# Nanobody variants against ribosome-binding factor A

The target is ribosome-binding factor A from the Parcubacteria group.

Target sequence: MTTRQEKVGNLIKELAAYYIETQTNRTALITVTHATVSKDLKNATIYITVLPEDKEQAVLDFVKRKRADMRNYLKKKMDTKIIPFIDLEIDLGEKNRQLIDRLSKEI

Starting nanobody, numbered sequentially along the chain: EVQLVESGGGLVQTGGSLRLSCTASGSTDIRGNAGWYRQVPGTQYELVAGIGSFGFINYEDSVKGRFTISRDNAKNTLYLQMNSLKPEDTGMYYCAGFDHSEYAYSWGQGTQVTVSS

Co-folded model of the target and the binder:
Amino acid sequence: MTTRQEKVGNLIKELAAYYIETQTNRTALITVTHATVSKDLKNATIYITVLPEDKEQAVLDFVKRKRADMRNYLKKKMDTKIIPFIDLEIDLGEKNRQLIDRLSKEI
Amino acid sequence: EVQLVESGGGLVQTGGSLRLSCTASGSTDIRGNAGWYRQVPGTQYELVAGIGSFGFINYEDSVKGRFTISRDNAKNTLYLQMNSLKPEDTGMYYCAGFDHSEYAYSWGQGTQVTVSS
Repeated sequence: MTTRQEKVGNLIKELAAYYIETQTNRTALITVTHATVSKDLKNATIYITVLPEDKEQAVLDFVKRKRADMRNYLKKKMDTKIIPFIDLEIDLGEKNRQLIDRLSKEI
Repeated sequence: EVQLVESGGGLVQTGGSLRLSCTASGSTDIRGNAGWYRQVPGTQYELVAGIGSFGFINYEDSVKGRFTISRDNAKNTLYLQMNSLKPEDTGMYYCAGFDHSEYAYSWGQGTQVTVSS
């Protein structure tokens, strides 16, 4: 069974991916990997990966400047009572796994 | 095992044309977000052209009107048609696709494009 938080998160992931793809002036490839939503549905975090890695901060700054416009896009597309405030972060899951591997393994 | 293979580079005169191809295999995909990067040795990688899973296309300003990105989803193949080539287009060209097993972008070995006067 898919929870309400999971359904809202998946919808935000898809809508954010579309919104980001429509933006001009992108200097990097950007993928929305997932989104998390608070239990009260008031806040969401959108996670992204970026190529090349050295453009991550510049891309993050760019998409953060678009948060209000992105939220307005969500308002138009979501049929929910509450539209979460959004923020964006770099997806560190794979990076953290690779770092832990280097620090804890000789192999 | 190579999952992205670029081809079609070469030596061409100013004003000439080249068509680059990139075939993806295994866990790597160009049917989603994909693109072409280039690098002059000693410089940063530059996104030349990108195409997303929803079909929106993005070009670097200096190549707009001269380069065309496209793909054939059935063949898992990405293309870059390069017309009106200039010496400043010289560089190593890389195809980037999304690796679903690593949940990250990857790119191939590259194909050299050299534009002479």

All structures and binding effects here, however plausible, are computed rather than measured.

## The CDR loops and the target's strands

What happens when the binder's CDR3 residue Tyr103 is mutated to Arg?

Prediction: The modelled interaction gets stronger, and this variant becomes the current lead. Tyr103 only grazes target Thr33 and Thr49, whereas Arg103 forms a salt bridge with target Asp91 and a backbone hydrogen bond to Thr49. Binder Phe98 and Tyr105 also gain packing against Thr49. A long, positive side chain seems to suit this acidic neighborhood.

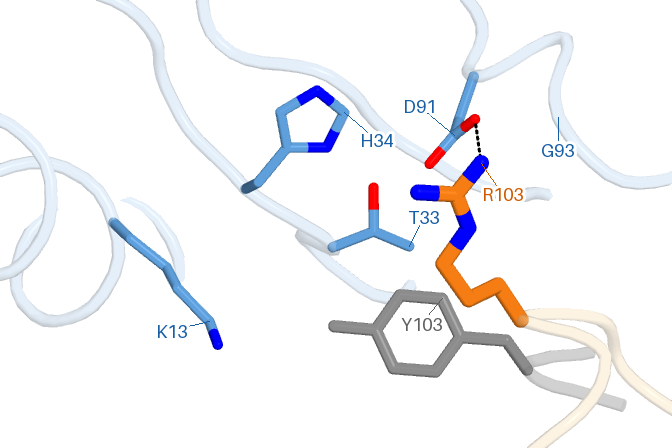
Tyr103 to Arg near target Thr33, His34 and Asp91, with the old side chain gray, the new one orange and target residues blue. Each close-up shows one of several predicted models, with close polar atoms joined by dashes; some don't hold up in repeat predictions, and the text doesn't count them.

How does the binder fare with Ala34 to Phe, Phe54 to Val and Ala96 to Trp together?

Prediction: It is strongly disfavored by the calculation, which finds no reliable pose. Both alanines lie near target Leu29, where large rings may not fit, and Phe54 normally covers target Ala17, Tyr18 and Glu21. The individual effects cannot be separated.

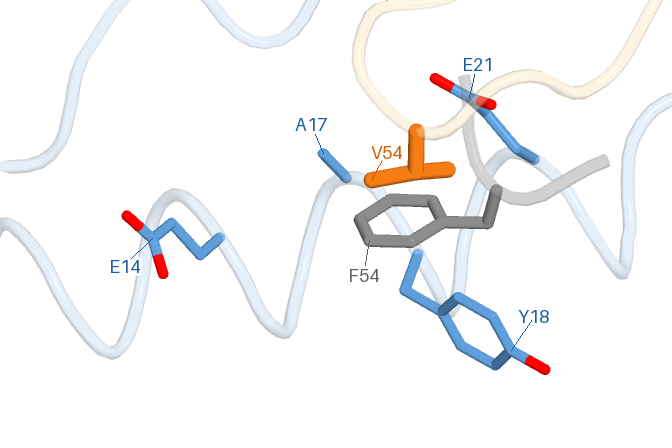
Phe54 to Val beside target Glu14, Ala17, Tyr18 and Glu21.

What does Asn33 to Gln do in CDR1?

Prediction: The variant comes out about level, so the current lead stays. Asn33 hydrogen-bonds to target Thr31 and the Ile30 backbone. In a shifted pose, the longer Gln33 bonds to target Glu21 and rests against Ile30, apparently trading one set of contacts for an equivalent one.

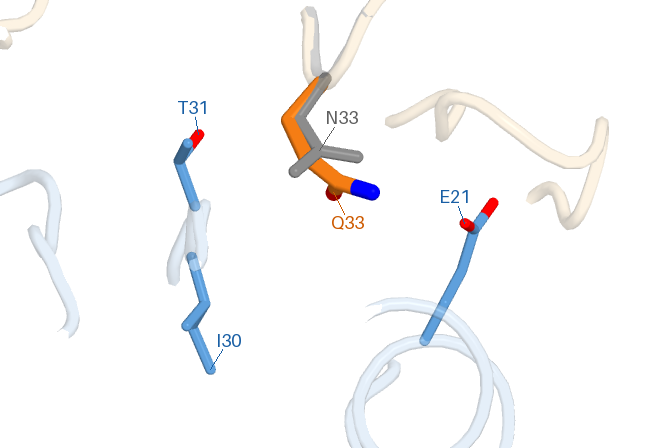
Asn33 to Gln near target Glu21, Ile30 and Thr31, with the old binder overlaid on the new pose.

What is the effect of combining Phe56 to Leu, Phe98 to His and Tyr105 to Asp?

Prediction: The effect is negative. In CDR3, Tyr105 spans target Leu29, Ile30, Thr31, Thr49 and Leu51, while Asp105 manages only Leu51 packing and a hydrogen bond to Thr49. His98 keeps its position's contacts, and Leu56 loses target Tyr18. Putting a small charged group on a largely nonpolar surface is the likeliest cost, though it is not tested alone.

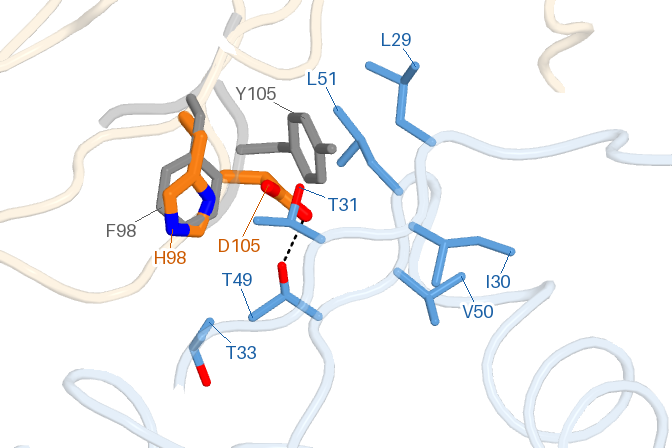
Tyr105 to Asp and Phe98 to His over target Leu29, Ile30, Thr31, Thr49 and Leu51.

## Around target Glu21 and Glu94

Where do Ser53 to His, Phe54 to Leu and Glu102 to Tyr leave the design?

Prediction: It comes out far behind. In CDR2, His53 loses the backbone hydrogen bond to target Glu21, and Leu54 no longer reaches Ala17. In CDR3, Tyr102 removes a repulsion with target Glu94 but also a salt bridge with Arg97. Contacts at binder Asn33, Phe56 and Phe98 are lost too, suggesting a broader disturbance.

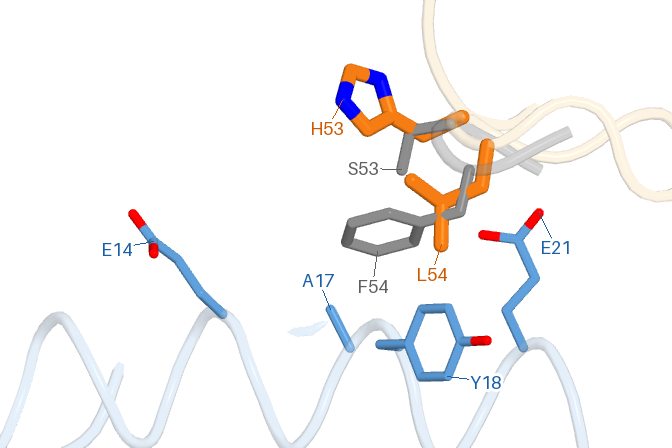
Phe54 to Leu and Ser53 to His beside target Ala17, Tyr18 and Glu21.

What follows from Gly52 to Thr in CDR2?

Prediction: The modelled interaction gets much weaker. Thr52 and binder Ser53 gain side-chain hydrogen bonds to target Glu21, but the backbone bonds from Ser53 and Gly55 to Glu21 disappear, as does Asn33's bond to target Thr31. Glycine probably gives the loop the room or shape it needs around the glutamate.

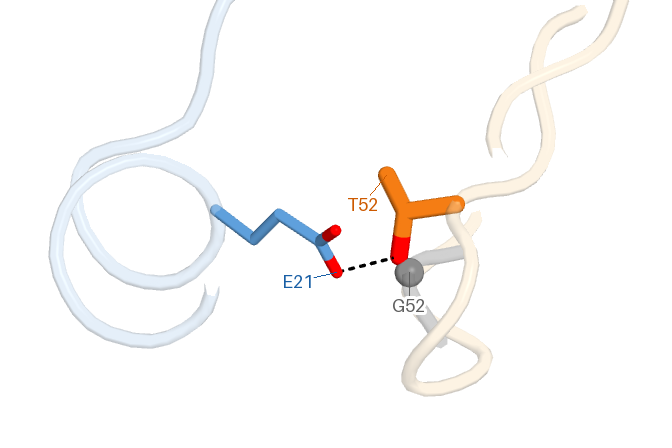
Gly52 to Thr next to target Glu21.

How do Gly50 to Ser, Phe98 to Tyr and Glu102 to Arg act together?

Prediction: They are predicted to boost binding, and all three enter the current lead. Arg102 replaces repulsion from target Glu94 with a salt bridge, although the pairing with Arg97 goes. Tyr98 adds target Thr33 to its contacts with Thr31 and Thr49, while Ser50, like the glycine, hardly meets Leu29. The charge reversal is a plausible contributor, but the credit belongs to the set.

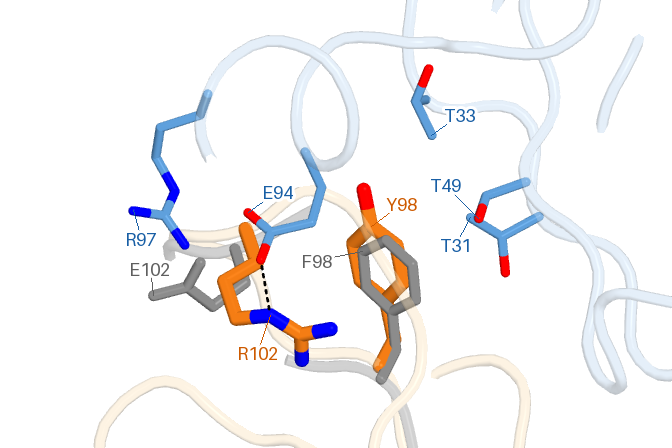
Phe98 to Tyr and Glu102 to Arg with target Thr31, Thr33, Thr49, Glu94 and Arg97.

What about Phe56 to Ser, Tyr98 to Phe and Arg102 to Leu?

Prediction: This set is predicted to diminish binding. Ser56 hydrogen-bonds to target Glu21 but is too small to cover Tyr18 and Thr22. Phe98 loses target Thr49, and Leu102 touches Glu94 without a salt bridge. Any of these losses could contribute.

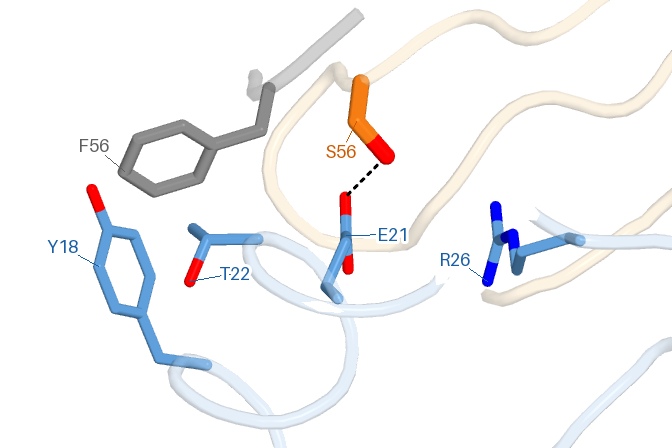
Phe56 to Ser near target Tyr18, Glu21, Thr22 and Arg26.

## Around target Leu29 and Leu51

What results from Asn33 to Pro, Ala34 to Ser and Ser50 to Tyr?

Prediction: The variant comes out ahead and becomes the current lead. Tyr50 in CDR2 lies against target Arg26 and Leu29, and binder Phe56 and Asn58 also settle onto Arg26. Pro33 swaps hydrogen bonds for packing on target Ile30, while Ser34 remains marginal. Phe54 and Gly55 lose backbone bonds to target Glu21, though Ser53 adds a side-chain bond. Broader packing may outweigh the lost bonds, but no mutation is isolated.

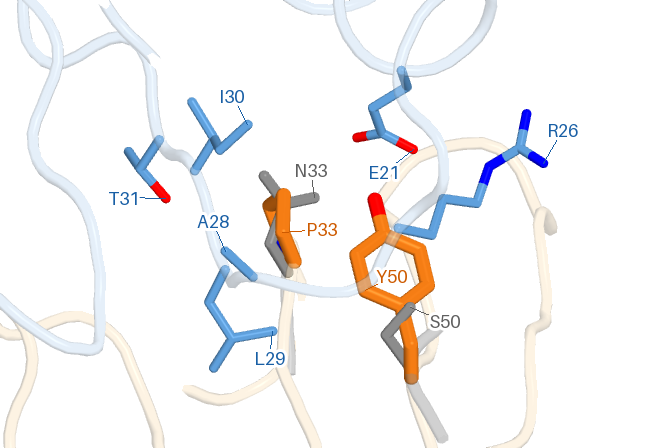
Asn33 to Pro and Ser50 to Tyr near target Arg26, Leu29, Ile30 and Thr31.

How does Ala96 to Leu, at the base of CDR3, affect the design?

Prediction: The modelled interaction weakens. Leu96 reaches target Leu29 and Leu51, which alanine only skims, but the binder's framework Tyr37 loses its packing on both, and Leu47 loses target Ala28. The added bulk seems to displace existing contacts, which would also fit the earlier variant containing Trp96.

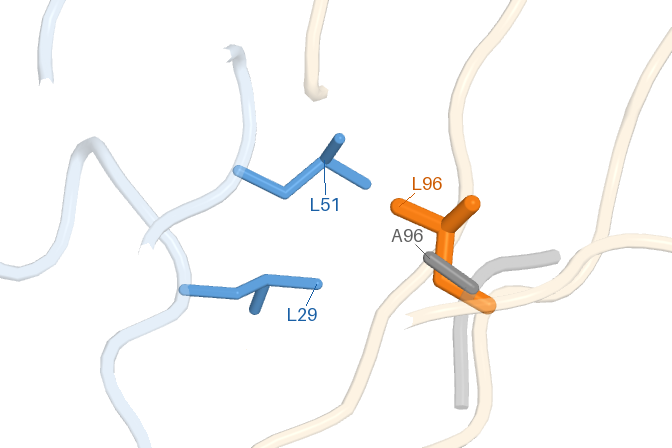
Ala96 to Leu facing target Leu29 and Leu51.

## CDR3 and CDR2 across the site

What does Ala104 to Arg do in CDR3?

Prediction: The effect is roughly neutral, and the current lead is kept. Arg104 gives up alanine's contact with target Glu94 and forms a salt bridge with target Glu53, but also approaches the positive Lys95. Attraction and repulsion may cancel.

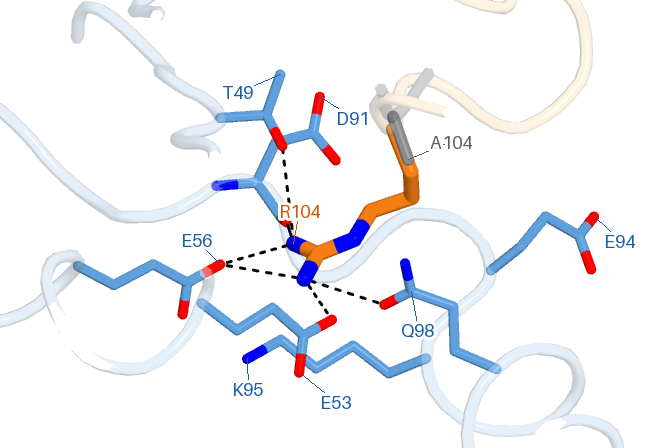
Ala104 to Arg among target Glu53, Glu94 and Lys95.

How does the calculation treat Tyr50 to Thr, Phe54 to Ala and Tyr98 to Phe?

Prediction: The combination is heavily disfavored. Thr50 loses target Arg26, and Ala54 keeps packing only on Tyr18, though it regains a backbone bond to Glu21. Phe98 retains all three target threonines. Binder Tyr37, Phe56 and Arg103 also shed contacts, so shrinking two CDR2 rings at once may loosen the whole fit.

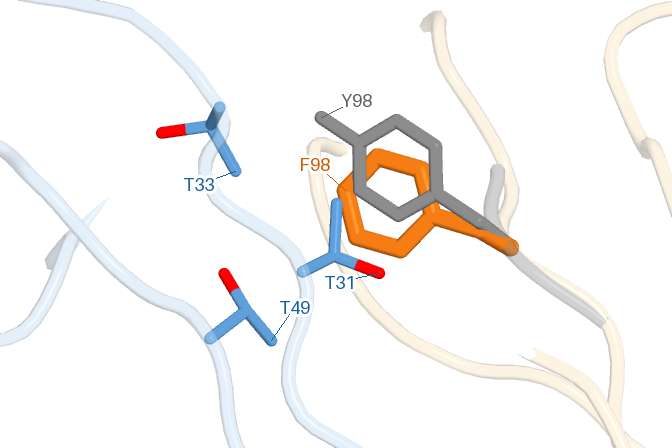
Tyr98 to Phe over target Thr31, Thr33 and Thr49.

What happens with Pro33 to Asp, Tyr98 to Phe and Tyr105 to Arg?

Prediction: The effect is strongly negative, and no dependable pose emerges. Charges replace two side chains that pack against target Ile30, including the broad Tyr105 ring. That mismatch is a reasonable suspect, but there are no new contacts to confirm it.

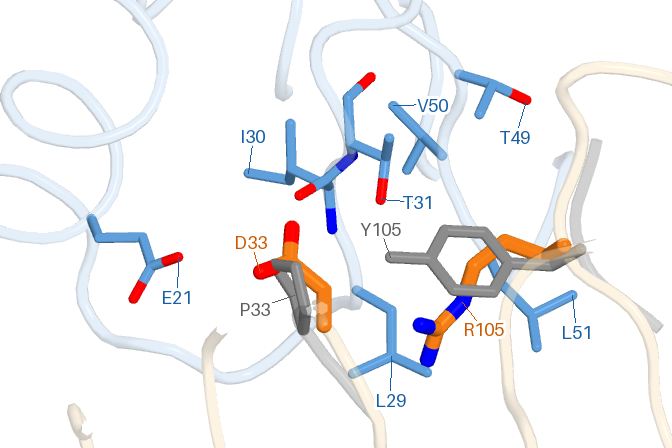
Tyr105 to Arg and Pro33 to Asp near target Glu21, Leu29, Ile30 and Thr31, with the variant overlaid on the earlier pose.

What does Phe56 to Leu do by itself?

Prediction: Modelled binding is essentially unchanged, so Phe56 stays. Leu56 loses target Tyr18 but still covers Glu21, Thr22 and Arg26. Nonpolar bulk appears sufficient here, even without a ring.

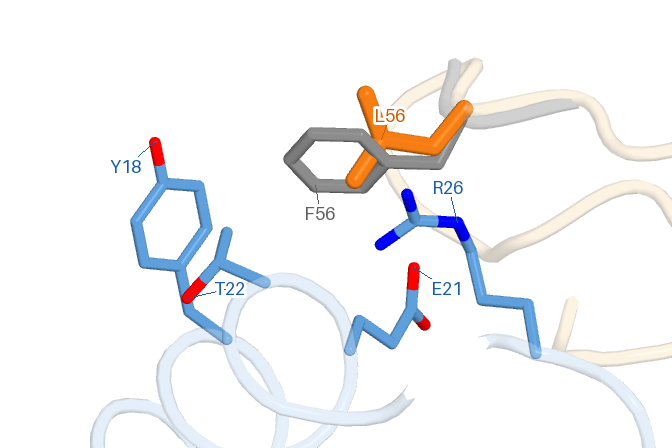
Phe56 to Leu against target Tyr18, Glu21, Thr22 and Arg26.

How does Asn58 to Glu fare in CDR2?

Prediction: It is neither favored nor disfavored, and is not adopted. Glu58 forms a salt bridge with target Arg26 but gives up hydrogen bonds to the Asn25 and Arg26 backbone, seemingly an even exchange.

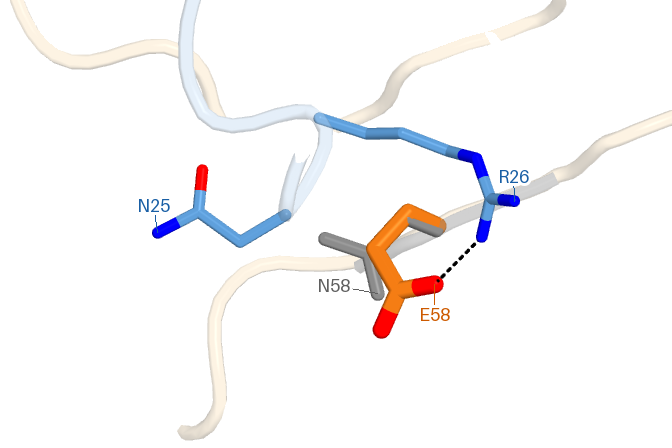
Asn58 to Glu beside target Asn25 and Arg26.

What is the effect of Phe54 to Arg?

Prediction: The variant comes out about even, leaving the current lead in place. Arg54 keeps target Tyr18 but loses Ala17 and Glu21. Binder Pro33 moves from target Ile30 to Glu21, and Tyr50 gains a hydrogen bond to Glu21, which may compensate. The ring at 54 thus appears replaceable.

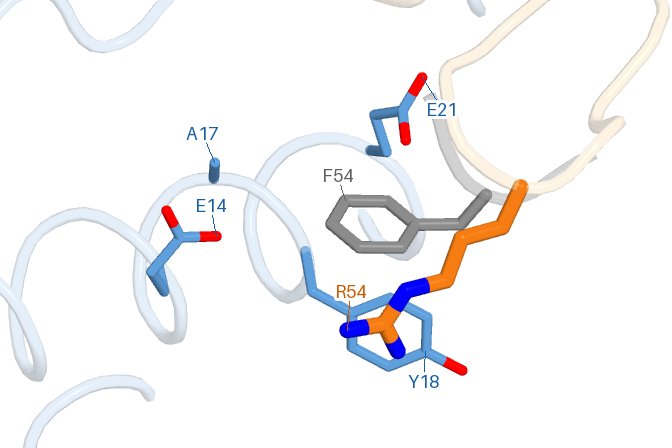
Phe54 to Arg near target Glu14, Ala17, Tyr18 and Glu21.

## What the target wants

The best design carries Pro33, Ser34, Tyr50, Tyr98, Arg102 and Arg103. It comes out far ahead of the start in the prediction, with a confidently modelled interface.

Final sequence: EVQLVESGGGLVQTGGSLRLSCTASGSTDIRGPSGWYRQVPGTQYELVAYIGSFGFINYEDSVKGRFTISRDNAKNTLYLQMNSLKPEDTGMYYCAGYDHSRRAYSWGQGTQVTVSS

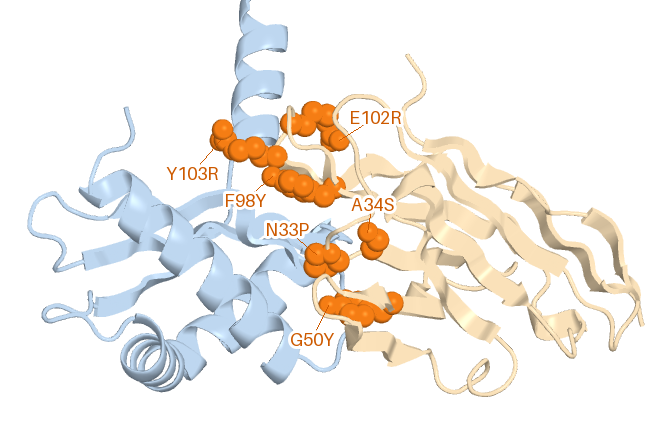
The final complex, with the target pale blue, the binder pale orange and side chains that differ from the start as orange spheres.

The predictions favor aromatic and nonpolar cover for the target's strands, from binder Tyr105, Tyr98 and Pro33 and framework Tyr37, Leu47 and Trp107. They favor positive side chains at binder 103 and 102, facing target Asp91 and Glu94, with only Arg103 supported by a single mutation. In CDR2, the preferred design sets Tyr50 against target Arg26 and Leu29 and keeps Ser53 bonded to Glu21. Binder position 56 accepts Phe or Leu, 54 accepts Phe or Arg, and 58 accepts Asn or Glu.

The predictions argue against enlarging binder Gly52 or Ala96 and, less directly, against a charge at 105 or small side chains at 54 and 56. A new contact appears to help only when it outweighs those it displaces.